# Tuning a nanobody against a coral GTP binding protein

The target is a GTP binding protein from Scleractinia.

Target sequence: MVLTDPVQKPRSCLGFWADVFLLFHTTSISKRFQATVYIGNVIQTAVIEEMNKDSLRTGQRAKVRFRFIKQPEYIRQGSRIFFREGHTKGVGQVLNVIIHNPDTDR

Starting nanobody, numbered sequentially along the chain: QVQLVESGGGLVQAGGSLRLSCAASGYIFDDYVWGWFRQAPGKEREGVAAMIDFAGIKLYADSVKGRFTISRDKGKNTVYLQMDSLKPEDTATYYCAAFGFNYHKGFEYHWGQGTQVTVSS

Predicted starting complex, target first:
Amino acid sequence: MVLTDPVQKPRSCLGFWADVFLLFHTTSISKRFQATVYIGNVIQTAVIEEMNKDSLRTGQRAKVRFRFIKQPEYIRQGSRIFFREGHTKGVGQVLNVIIHNPDTDR
Amino acid sequence: QVQLVESGGGLVQAGGSLRLSCAASGYIFDDYVWGWFRQAPGKEREGVAAMIDFAGIKLYADSVKGRFTISRDKGKNTVYLQMDSLKPEDTATYYCAAFGFNYHKGFEYHWGQGTQVTVSS
């Protein structure tokens, strides 16, 4: 008898799309905004690369694409987000992830 | 379907206190994010306080830290903003907001109608 379970290799995400809401801000945020994101046990700096608005102010919602700047992270769709930088604080939810696939790098 | 009703606003002298209430009805998730916002005439809306259940965090604007406290009574589906040491610059319409997370629809949010707080010198 041959036992062949596929070993699920950890897959990491380069970034993610999120629905976000800005709770606190002293100025608007836009593309290139960097913040520390908190998603479950993941804590890392991410940068907004795309946003469906030119700018986002307190009390407003936007869809954004974050990219992790230090390393890929394991993130799941639907995960809750807290993000902060200085006085700026917001919340959100991961809409979908951008997979880092080492096999395609070959 | 979620409705939020603020109450507890009014006229108060500087140095006084008020307690705002936000009663929620309809379907409420246990892991909502709750927020208090305010807007004075001619000014932009600003965040005042938030309670982020999934992170176990309470947040406050710098201008109200140490004076305002957000809290919740799950049994009454009510969120409170205790406002102490009130100043004339706290004069505004105060709004409650609630954010729920829905896997299929994304997160949703609801605003209350607002309650006026006026602080006289």

Every structure here is computed, and every outcome reflects a predicted interface rather than a measured affinity.

## Asp31Asn + Tyr103Arg

Where does Asp31Asn + Tyr103Arg land relative to the baseline, our starting nanobody? On par, by prediction. In CDR1, Asn31 still touches the target's Arg80 but cannot keep the salt bridge. In CDR3, Arg103 gives up tyrosine's contact with target Gly78. Neither interaction seems essential.

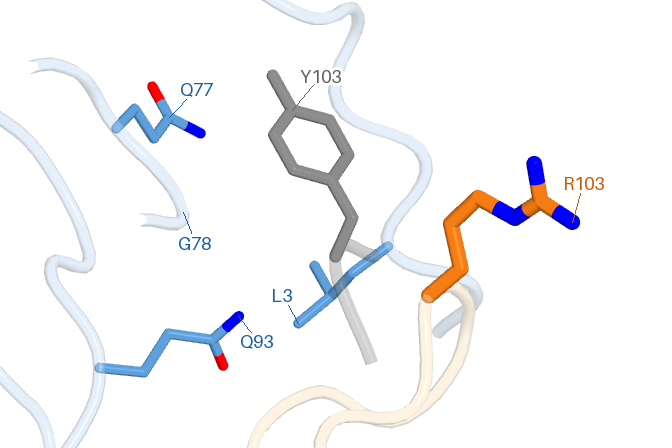
Tyr103Arg near Gln77, Gly78 and Gln93, with the old side chain gray, the new one orange and target residues blue. Only one of the repeated predictions is pictured each time, with dashes for its possible hydrogen bonds; only those that persist from model to model count as bonds in the text.

## Phe101Thr + Phe107Glu

Is Phe101Thr + Phe107Glu likely to make the binder stickier? No, likely less sticky. In CDR3, Thr101 hydrogen-bonds to target Gln93 but leaves Arg80. Glu107 forms a salt bridge with target Arg61, but abandons Val20, Phe21 and Gly92 and sits near the like-charged Asp19. The polar gains probably cannot repay the lost packing.

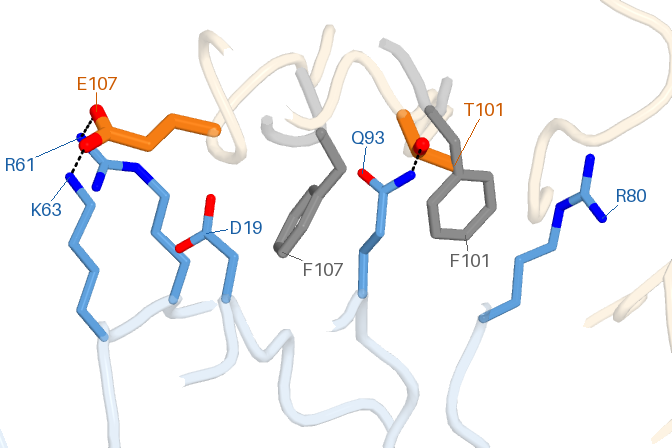
Phe101Thr + Phe107Glu near target Asp19, Arg61, Arg80 and Gln93, with the old binder overlaid on the new pose.

## Phe54Gly + Phe99Ser

Does Phe54Gly + Phe99Ser improve binding, or is it a liability? It's a large predicted liability. CDR2's Phe54 covered target Arg80, Ile81 and Phe82, while CDR3's Phe99 lay against Phe21 and Leu23. With both rings gone, the binder has no reliable placement, plausibly because two hydrophobic anchors vanish together.

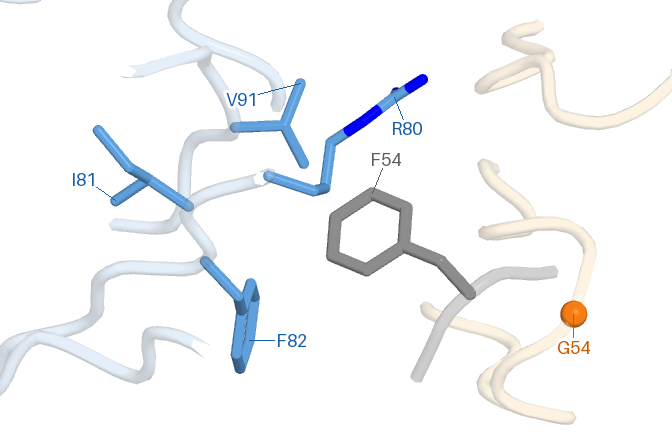
Phe54Gly beside target Arg80, Ile81 and Phe82.

## Ala55Ile + Tyr109Asp

How does Ala55Ile + Tyr109Asp rank against the baseline? Above it, in the prediction. CDR2's Ile55 reaches target Phe82, which alanine did not. CDR3's Asp109 trades tyrosine's packing on target Phe21 and Arg61 for a salt bridge with that arginine. Either change could be responsible, and both enter the new baseline.

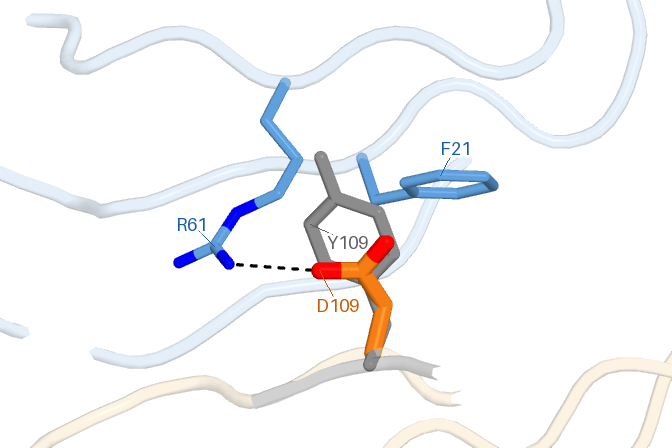
Tyr109Asp beside target Phe21 and Arg61.

## Ile55Trp + Phe101Asp

Should Ile55Trp + Phe101Asp make the binder stickier? No, likely far less sticky. Bulky Trp55 loses target Phe82 and only grazes other residues, while Asp101 keeps Gln93 but loses Arg80 and Gly92. The binder's Phe54 also slips off Ile81 and Phe82, suggesting a wider disturbance.

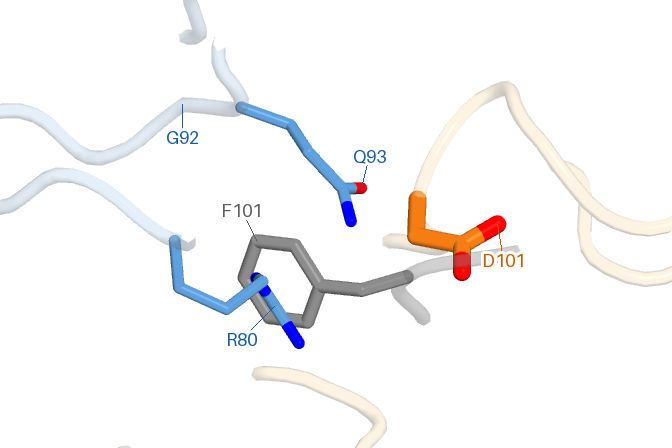
Phe101Asp near target Arg80, Gly92 and Gln93.

## Phe99Ile + Phe107Ile

Does Phe99Ile + Phe107Ile help or hurt? It's predicted to improve binding. Ile99 keeps target Phe21 but releases Leu23. Ile107 nestles against target Asp19, Val20, Phe21, Arg61 and Gly92, with backbone hydrogen bonds to Asp19 and Arg61. The binder's Asp109 now reaches Phe21 too. Compact hydrophobic side chains may fit these strands better, and the baseline adopts both.

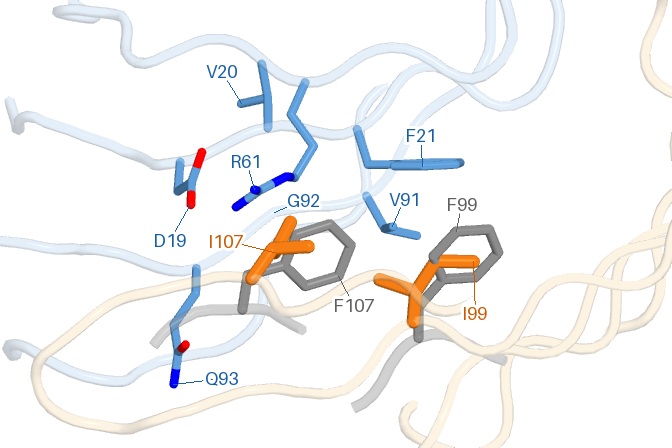
Phe99Ile + Phe107Ile around target Asp19, Val20, Phe21 and Arg61.

## Phe101Leu + Tyr103His

Where does Phe101Leu + Tyr103His land? Level with the baseline, by prediction. Leu101 retains target Arg80 and Gly92 and adds Val91, so an aromatic ring seems optional. His103 exchanges target Gln77 and Gly78 for Leu95 and hydrogen bonds to Asp19 and Gln93. The baseline stays.

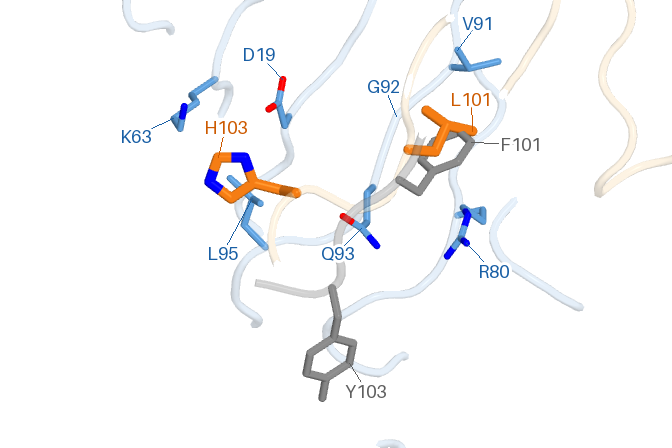
Phe101Leu + Tyr103His near target Asp19, Arg80, Gln93 and Leu95.

## Val33Met + Phe101Ser

Is Val33Met + Phe101Ser likely to be stickier? No, likely less sticky. CDR1's Met33 touches target Val91 just as valine did. Ser101 replaces packing on target Arg80, Gly92 and Gln93 with a backbone hydrogen bond to Arg80, and the binder's Asp31 loses its salt bridge. This fits a need for hydrophobic bulk at 101, though Met33 may contribute.

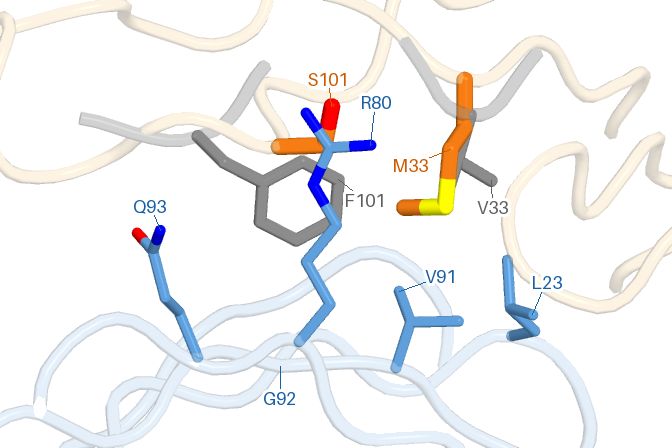
Val33Met + Phe101Ser near target Arg80, Val91 and Gln93.

## Ile52Met + Gly106Lys

Is Ile52Met + Gly106Lys an improvement or a liability? A predicted liability. CDR2's Met52 holds target Phe82 and Val91 but loses Leu23. Lys106, like glycine, only brushes the target, while the binder's Tyr103 leaves Gln77 and Gly78. Methionine may fit poorly, or lysine may reshape CDR3; the contacts don't settle it.

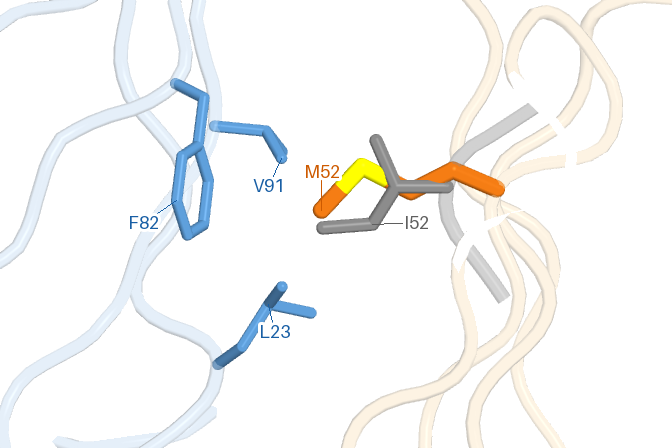
Ile52Met among target Leu23, Phe82 and Val91.

## Tyr103Asp + Lys105Arg

Where does Tyr103Asp + Lys105Arg rank? On par with the baseline, as modelled. Asp103 swaps target Gln77 and Gly78 for a salt bridge with Arg80 and a hydrogen bond to Gln93. CDR3's position 105 stays peripheral. New polar contacts can break even, perhaps because they displace bonds to water.

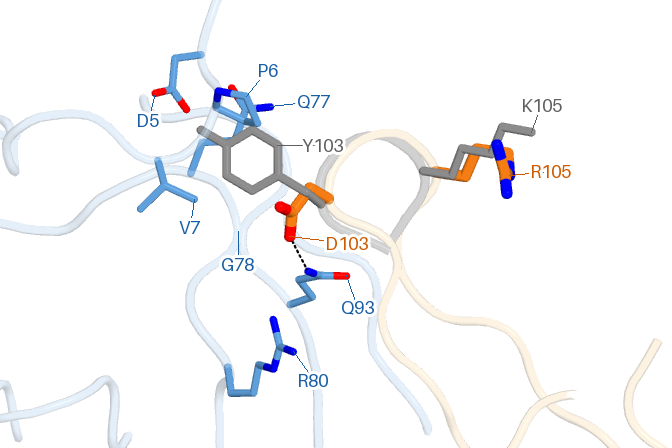
Tyr103Asp + Lys105Arg near target Gln77, Arg80 and Gln93.

## Leu59Phe + Ile107Tyr

Would Leu59Phe + Ile107Tyr make the binder stickier? No, likely less sticky. CDR2's Phe59 keeps leucine's target partners, Phe24, Phe82 and Lys89, but the binder's Ile57 loses Phe82. Tyr107 loses both backbone hydrogen bonds, along with target Val20 and Gly92. The rings may be too large for these spaces.

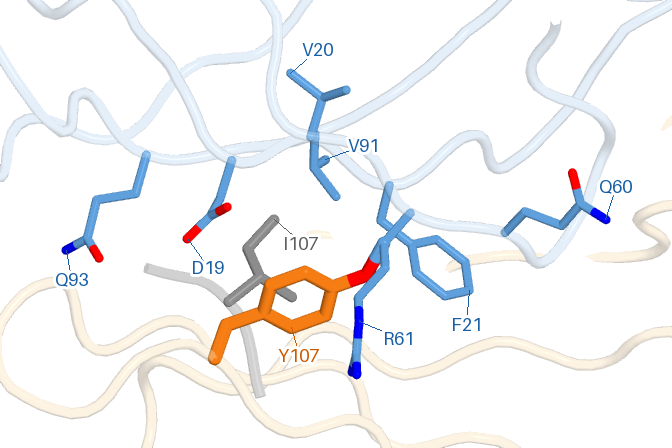
Ile107Tyr beside target Asp19, Val20, Phe21 and Arg61.

## Ala50Met + Ile55Met

Does Ala50Met + Ile55Met improve binding or harm it? Neither; it's predicted to be neutral. In CDR2, Met50 touches target Leu23 and Phe24 as alanine did, and Met55 keeps Phe82 while adding Tyr38. Both sites seem to accommodate a flexible hydrophobic chain. The baseline is unchanged.

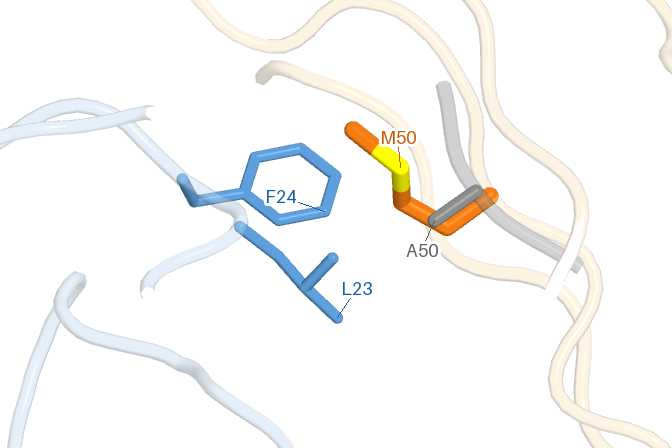
Ala50Met against target Leu23 and Phe24.

## Tyr103Gln + Gly106Ser

How does Tyr103Gln + Gly106Ser compare with the baseline? It's predicted to match it. Gln103 makes no lasting target contact, whereas Ser106 gains a hydrogen bond to target Asp19. Given the earlier substitutions at 103, tyrosine's contacts there look dispensable.

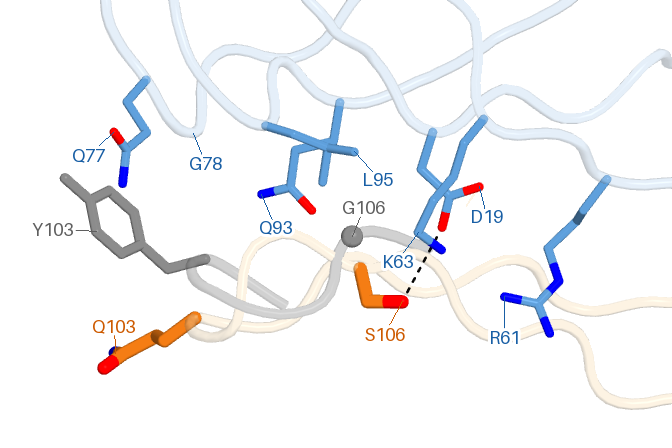
Tyr103Gln + Gly106Ser near target Asp19, Gln77 and Gly78.

## Ile55Gly + Leu59Thr

Is Ile55Gly + Leu59Thr likely to add stickiness? No, likely far less sticky. Both positions lose target Phe82, as does the binder's Ile57. Thr59 keeps target Phe24 and Lys89 and hydrogen-bonds to the lysine, but that apparently cannot compensate for uncovering an aromatic ring.

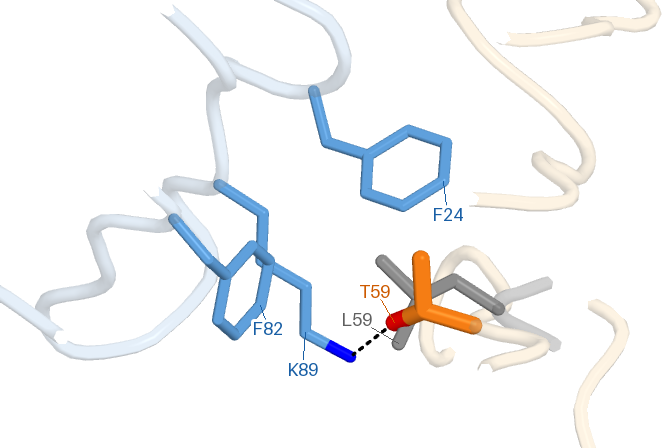
Leu59Thr among target Phe24, Phe82 and Lys89.

## Ala50Pro + Ile52Asn

Is Ala50Pro + Ile52Asn a gain or a liability? A large liability, by prediction. Pro50 keeps target Leu23 and Phe24, but polar Asn52 loses Leu23, Phe82 and Val91. The binder's Phe54 and Ile57 shed contacts too. Asparagine probably suits this greasy patch poorly, and proline may strain the backbone.

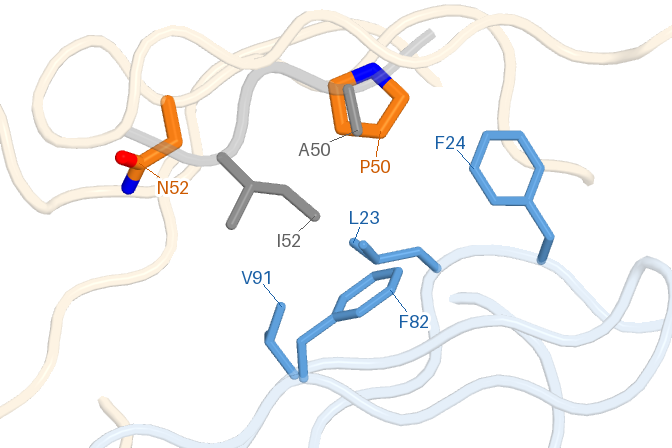
Ala50Pro + Ile52Asn near target Leu23, Phe24, Phe82 and Val91.

## Ile57Phe + Ile99Phe

Where does Ile57Phe + Ile99Phe land? Far below the baseline, as computed. CDR2's Phe57 still touches target Phe82, and Phe99 still touches Phe21. Elsewhere, the binder's Val33, Ala50 and Asp109 lose target Val91, Leu23 and Phe21, respectively. The larger rings may prop the surfaces apart, although the starting design accommodated Phe99.

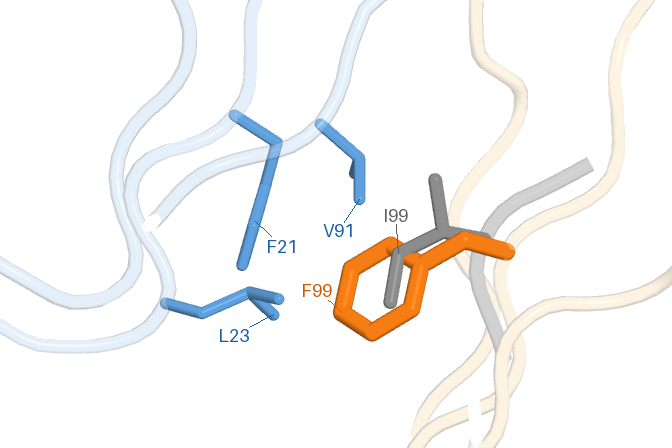
Ile99Phe near target Phe21, Leu23 and Val91.

## Ile52Leu + Phe101Ile

Should Ile52Leu + Phe101Ile be stickier? No, likely unchanged. Ile101 preserves packing on target Arg80, Gly92 and Gln93 and adds a backbone hydrogen bond to Gln93. Leu52 keeps target Phe82 and Val91 but loses Leu23, so that loss alone probably doesn't explain the Met52 mutant's drop. The baseline stands.

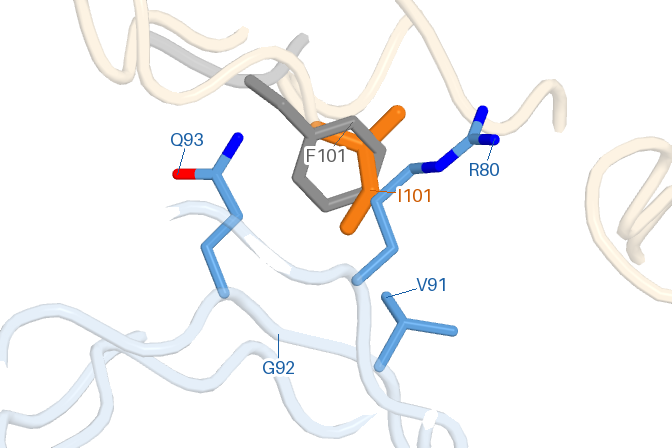
Phe101Ile against target Arg80, Gly92 and Gln93.

## Phe54Ile + Lys105His

Does Phe54Ile + Lys105His improve binding, or is it a liability? It's a large predicted liability. Ile54 keeps target Arg80 but loses Ile81 and Val91, and the binder's Ile52 and Ile55 come off Phe82. His105 loses only glancing contacts, so the missing ring at 54 is the likelier cause.

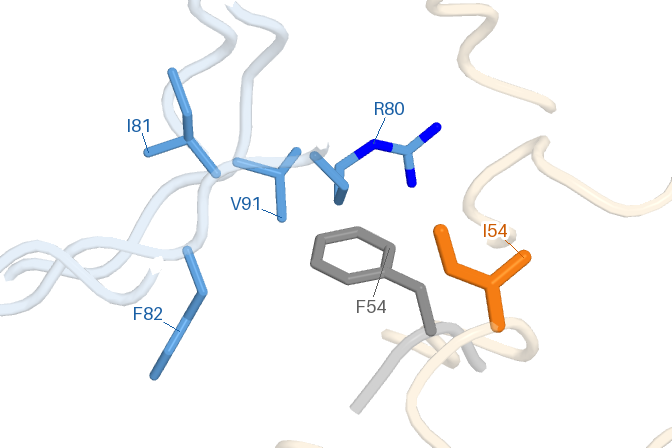
Phe54Ile near target Arg80, Ile81, Phe82 and Val91.

## What this target wants

The best design carries Ala55Ile + Phe99Ile + Phe107Ile + Tyr109Asp. It has a confidently modelled interface and is predicted to bind far better than the starting nanobody.

Final sequence: QVQLVESGGGLVQAGGSLRLSCAASGYIFDDYVWGWFRQAPGKEREGVAAMIDFIGIKLYADSVKGRFTISRDKGKNTVYLQMDSLKPEDTATYYCAAIGFNYHKGIEDHWGQGTQVTVSS

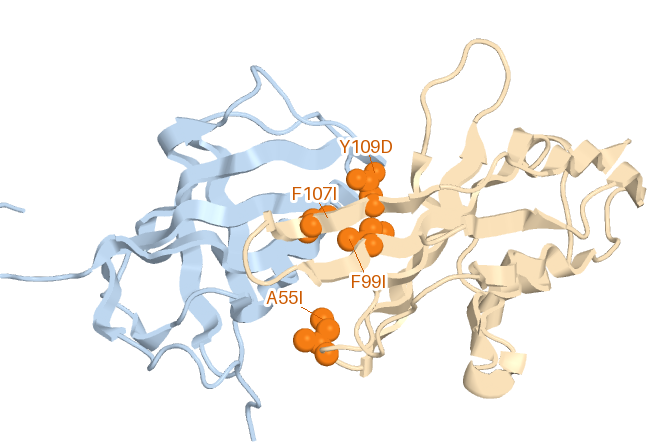
The final complex, with the target pale blue, the binder pale orange and the mutated side chains as orange spheres.

The predictions favor close hydrophobic packing across the target's strands, though mutations came in pairs, so individual roles are inferred. Around target Phe82 and Val91, CDR2 does best with isoleucine or leucine at 52, phenylalanine at 54, isoleucine or methionine at 55, isoleucine at 57 and leucine at 59.

Around target Phe21, they favor CDR3 isoleucines at 99 and 107, with Asp109 pairing with target Arg61. Binder position 101 wants phenylalanine, leucine or isoleucine against target Arg80 and Gly92, while 103 tolerates varied chemistry. The framework's Phe37 and Trp111 also cover target Phe21, and its Glu44 and Asp62 meet target loop residues Arg57 and His87, but none of these was varied.

The predictions argue against small or polar replacements in the hydrophobic patches, proline at 50, and aromatic rings at 55, 57, 59, 99 or 107. Extra hydrogen bonds or salt bridges are not expected to rescue a design that gives up its core packing.